# Designing a minibinder against a Thorarchaeota WGR domain protein

Target, a WGR domain-containing protein from a Thorarchaeota archaeon: MGTNSKSTGQLIQVNPINGTQQFWNGELNGKSVTIHFGKVGTPGHRGSREFPSANAAEQFLALRVRQKLEEGYKPLPLRNNRR

Starting binder: SLSDKEIIRETLKVVRNFANNGPTLEDIEMFFYTFVKRNTSDPDPDKVYRKLLKRVLKEAEKILKEAKLAANQ

All structures and binding effects here are computed estimates that only experiments could confirm.

## Arginine in place of Met30

Carrying arginine in place of Met30, the binder was predicted to bind far worse than the starting design. The methionine, in the binder's second helix, had rested against target Val33, Ile35, Gly47, Ser48 and Phe60, while the arginine design could not be placed reliably. That largely nonpolar patch probably had no way to accommodate a charge.

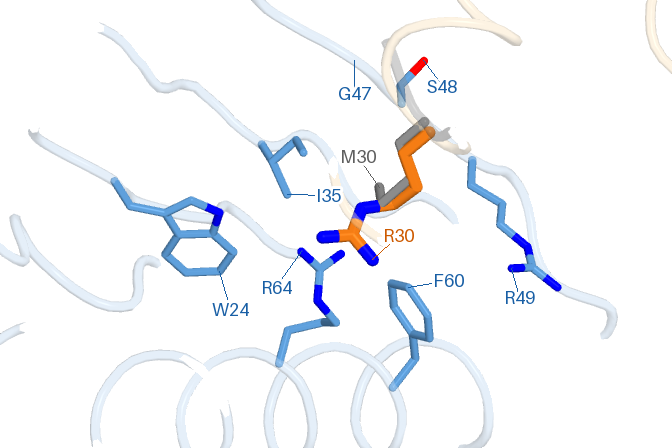
Arginine (orange) in place of Met30 (gray), overlaid on the earlier pose, with target residues including Ile35 and Phe60 in blue. Dashes in these pictures mark polar contacts in a single prediction; the text counts only contacts that most of the models share.

## Valine in place of Tyr33

Valine in place of binder Tyr33 reduced predicted binding. The tyrosine had only grazed target Ser48, and valine made no lasting contact. So little contact hardly explains the loss, though tyrosine may have supported the second helix.

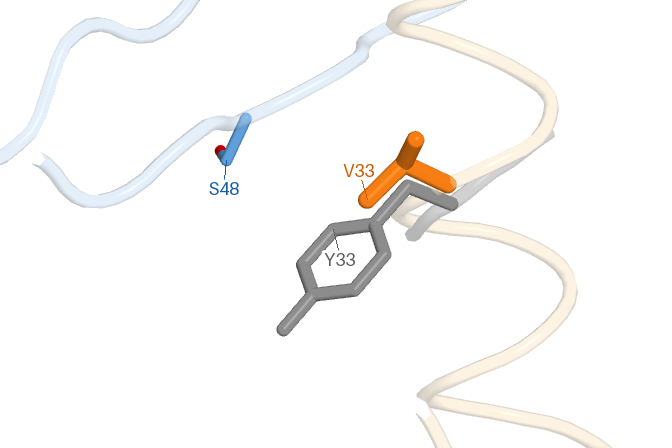
Valine in place of Tyr33, with target Ser48.

## Tyrosine in place of Pro23

For tyrosine in place of Pro23, the computed result was a loss relative to the working design. The proline, in the loop before the binder's second helix, had sat against target Phe37. With tyrosine the binding arrangement became uncertain, perhaps because proline's ring had held the loop in shape.

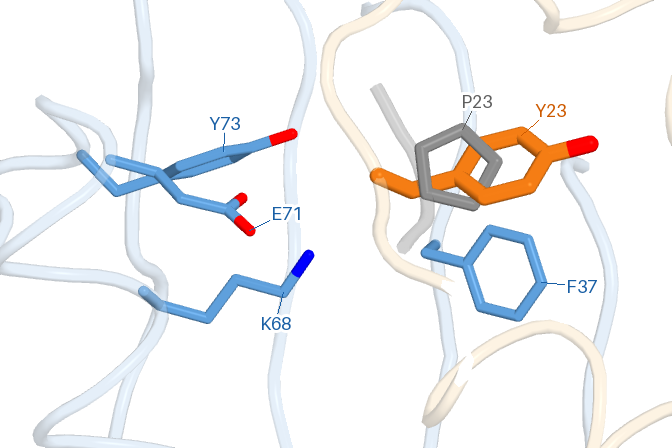
Tyrosine in place of Pro23, with target Phe37, Lys68, Glu71 and Tyr73.

## Lysine in place of Pro23

With lysine in place of Pro23, predicted affinity fell sharply. Proline's fit against target Phe37 gave way to a complex that could not be modelled dependably. Besides loosening the loop, lysine may have brought positive charge too near target Lys68.

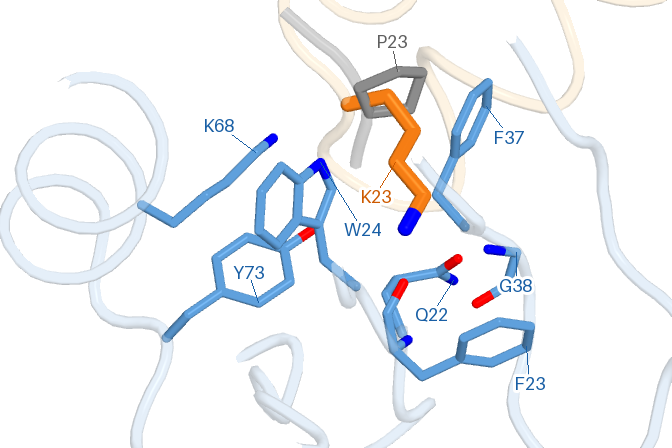
Lysine in place of Pro23, overlaid on the earlier pose, with target residues including Trp24, Phe37 and Lys68.

## Tyrosine in place of Asn21

Carrying tyrosine in place of Asn21, the binder was expected to bind worse than the working design. This loop position traded target Gln13 and Asn15 for Gln22, and binder Pro23 and Asp27 both lost contact with target Phe37. The large ring seems to have shifted the loop.

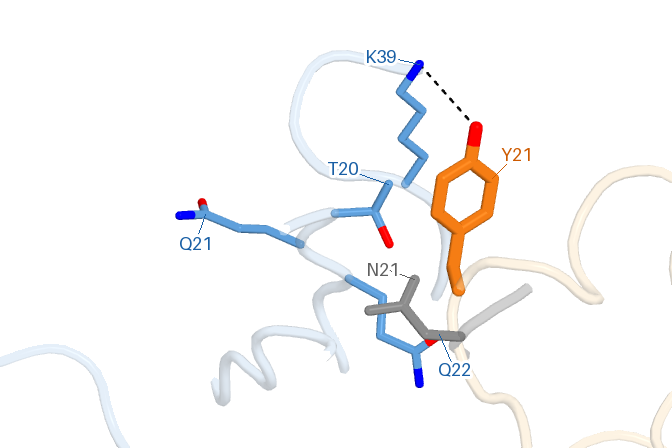
Tyrosine in place of Asn21, with the old binder overlaid on the new pose, near target Thr20, Gln21, Gln22 and Lys39.

## Methionine in place of Pro23

Methionine in place of Pro23 lowered computed binding. It still reached target Phe37, and the backbone of binder Asn21 and Gly22 gained hydrogen bonds to target Tyr73 and Lys68, respectively. However, binder Asp27 came away from Phe37. Nonpolar contact apparently could not substitute for proline's shape.

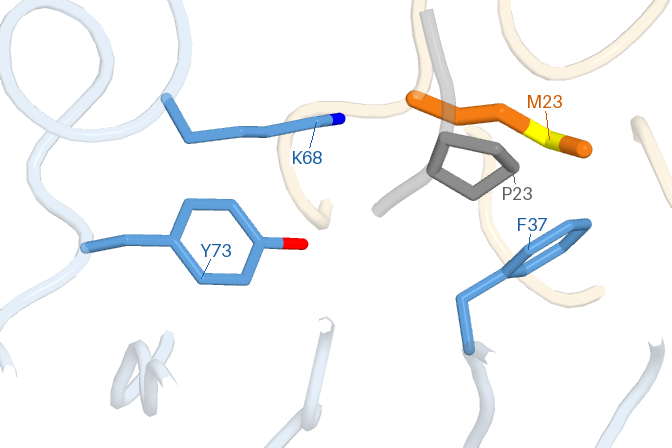
Methionine in place of Pro23, with target Phe37, Lys68 and Tyr73.

## Tryptophan in place of Met30

For tryptophan in place of Met30, the prediction was a loss against the working design. Methionine had fitted among target Val33, Ile35 and Phe60, but tryptophan yielded no trustworthy placement. Although hydrophobic, its broad, rigid ring was probably the wrong shape.

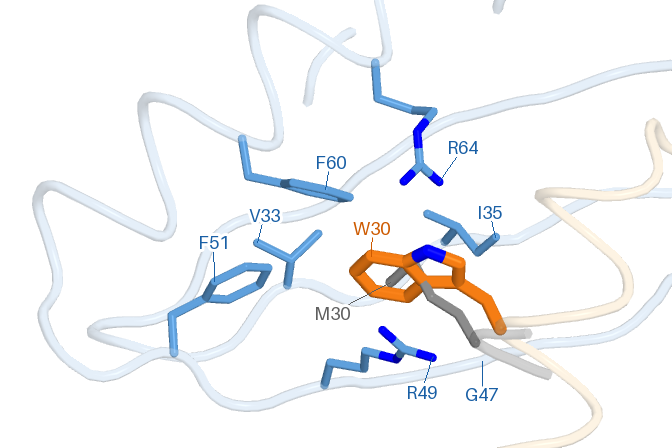
Tryptophan in place of Met30, with target residues including Val33, Ile35 and Phe60.

## Tyrosine in place of Phe18

With tyrosine in place of Phe18, predicted affinity rose, and this became the working design. Both rings, projecting from the binder's first helix, lay against target Gly38, Lys39 and His45. The unchanged contacts leave the gain unexplained, though a hydroxyl may suit these fairly polar surroundings.

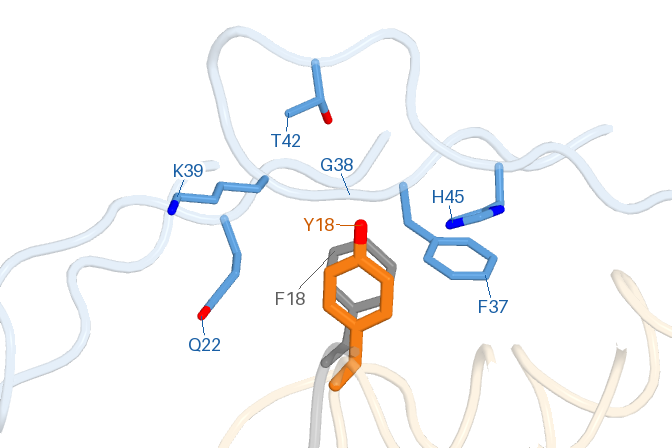
Tyrosine in place of Phe18, with target residues including Gly38, Lys39 and His45.

## Aspartate in place of Glu26

Carrying aspartate in place of Glu26, the binder was predicted to bind worse than the Tyr18 working design. Either acid, early in the second helix, leaned on target Arg64 and formed a salt bridge with it. The contacts show no cause, but aspartate has less reach and generally favors helices less.

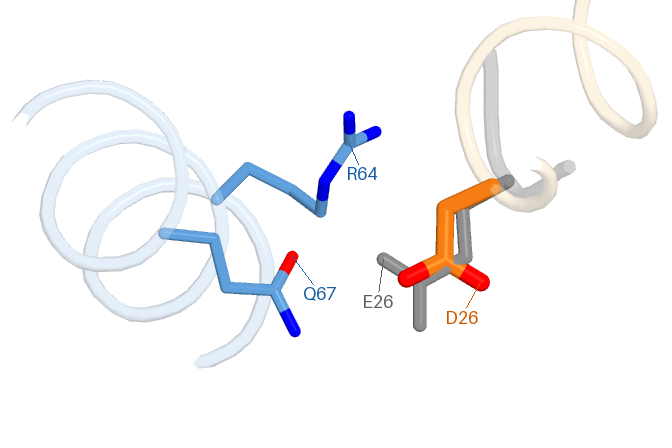
Aspartate in place of Glu26, with target Arg64 and Gln67.

## Leucine in place of Phe31

Leucine in place of Phe31 greatly reduced modelled binding. The phenylalanine, in the second helix, had pressed against target Phe37 and His45, whereas leucine only brushed them, along with Arg46 and Gly47. A new contact between binder Ala71 and target Ile17 did not compensate. The target's rings likely needed a flat aromatic partner.

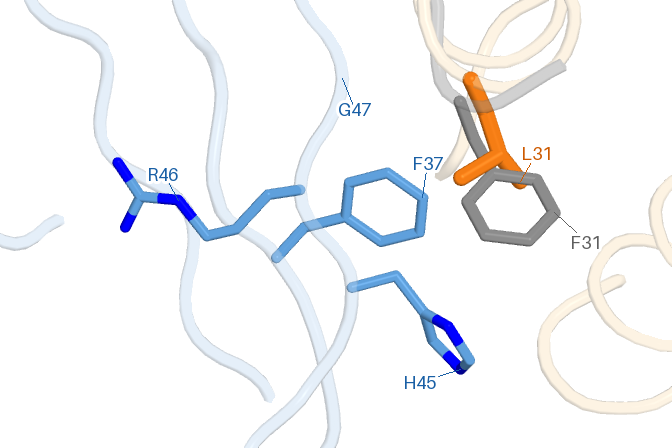
Leucine in place of Phe31, with target Phe37, His45, Arg46 and Gly47.

## Threonine in place of Asn21

For threonine in place of Asn21, the computed outcome was weaker binding. In the working design, asparagine now made only glancing contact with target Gln13, Asn15, Gln22 and Tyr73. Threonine settled against Gln22, as tyrosine had. Asparagine may have mattered more for loop geometry, since it tolerates backbone angles that most residues disfavor.

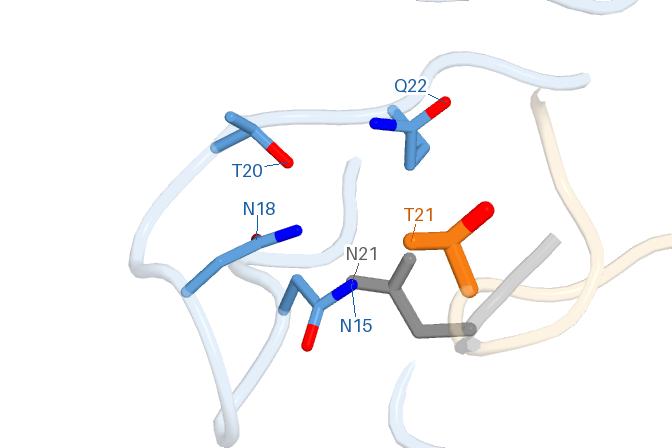
Threonine in place of Asn21, with target Asn15, Asn18, Thr20 and Gln22.

## Alanine in place of Met30

With alanine in place of Met30, predicted affinity dropped steeply. In the working design, methionine covered its original patch plus target Arg49, and its backbone hydrogen-bonded to that of target Ser48. Alanine left the binder without a convincing position, presumably because a methyl group could not fill the space.

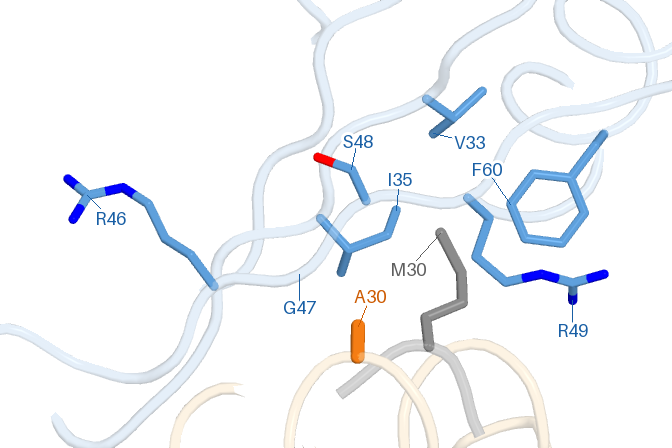
Alanine in place of Met30, with target residues including Val33, Ile35, Ser48 and Phe60.

## Arginine in place of Tyr33

Carrying arginine in place of Tyr33, the binder was expected to bind less well than the working design. Tyrosine's faint contact with target Ser48 disappeared, arginine found no stable partner, and binder Met30 lost touch with target Val33. As with valine, the effect seemed indirect.

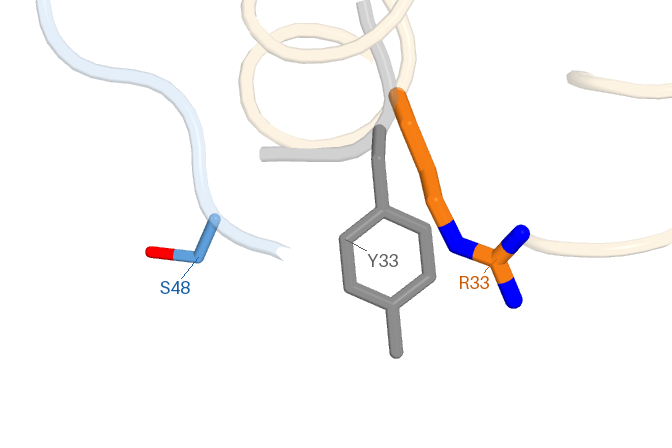
Arginine in place of Tyr33, with target Ser48.

## Glutamate in place of Met30

Glutamate in place of Met30 cut predicted binding severely. Where methionine had nestled against target Val33, Ile35 and Phe60, glutamate gave no well-defined complex. Both charges had now fared badly here, as had a smaller and a larger side chain, suggesting that polarity and shape both mattered.

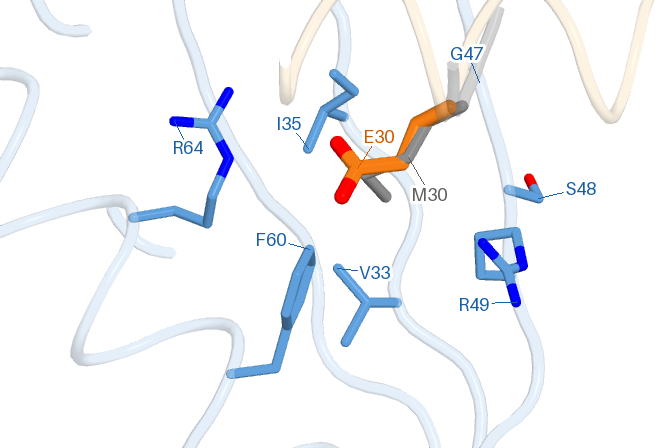
Glutamate in place of Met30, with target residues including Val33, Ile35, Phe60 and Arg64.

## Tyrosine in place of Phe31

For tyrosine in place of Phe31, the computed result was a gain, and the change joined Tyr18 in the working design. The ring stayed against target Phe37 and His45, while binder Glu26 gained a salt bridge to target Arg49 and contact with Phe60. Unlike leucine, tyrosine preserved the aromatic face, and it may have seated the helix better.

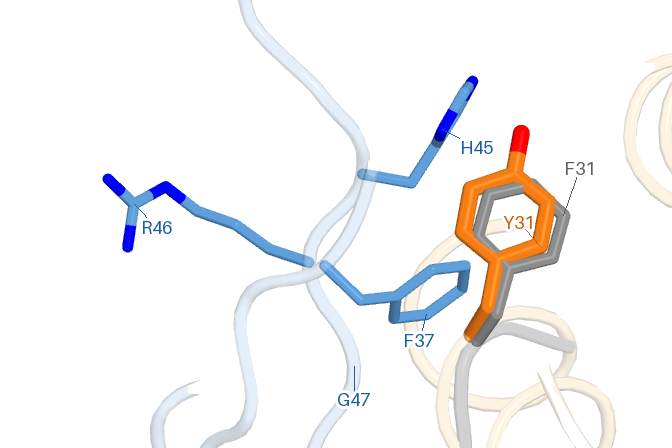
Tyrosine in place of Phe31, with target Phe37, His45, Arg46 and Gly47.

## Aspartate in place of Thr24

With aspartate in place of Thr24, predicted affinity rose again, and the change was kept. This binder loop position exchanged a hydrogen bond to target Arg64 for salt bridges to Arg64 and Lys68. Their attraction evidently outweighed any repulsion from nearby target Glu71.

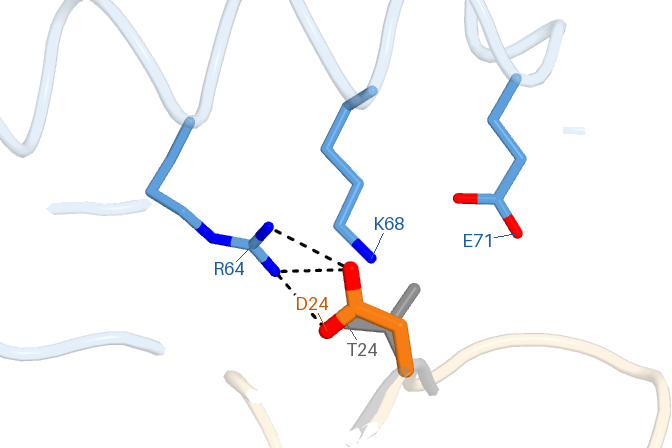
Aspartate in place of Thr24, with target Arg64, Lys68 and Glu71.

## What the predictions favor

The best design combined Tyr18, Asp24 and Tyr31, and was predicted to bind far better than the start, with a confidently modelled interface.

Final binder: SLSDKEIIRETLKVVRNYANNGPDLEDIEMYFYTFVKRNTSDPDPDKVYRKLLKRVLKEAEKILKEAKLAANQ

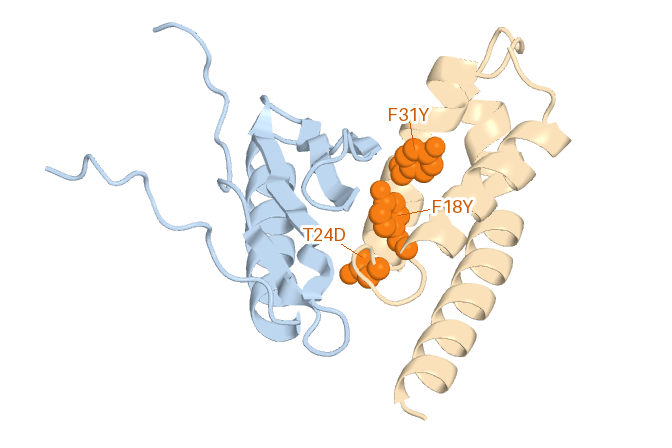
The final complex, with the target pale blue, the binder pale orange and the changed side chains as orange spheres.

The predictions favored a flexible, nonpolar methionine at binder position 30, against target Val33, Ile35 and Phe60. Around target Phe37 and His45 they favored aromatic rings at binder positions 18 and 31, with tyrosine ahead of phenylalanine at both. In the final model, binder Tyr18 also hydrogen-bonded to His45.

Acidic side chains suited the target's basic residues. Binder Asp24 and Asp27 paired with target Arg64 and Lys68, while binder Glu26 and Glu29 paired with target Arg49. Binder Asp27 also hydrogen-bonded to target Trp24, binder Thr34 did so to target Ser48, and binder Val14 rested on target His45. Positions 14, 27, 29 and 34 were never varied, so their preferences remain untested.

Binder Asn21, Pro23 and Tyr33 outperformed their replacements, possibly by holding the binder in shape. The predictions argued most strongly against a charge or alanine at position 30, leucine at 31 and lysine at 23, and also against extra bulk at 30 or a shorter acid at 26.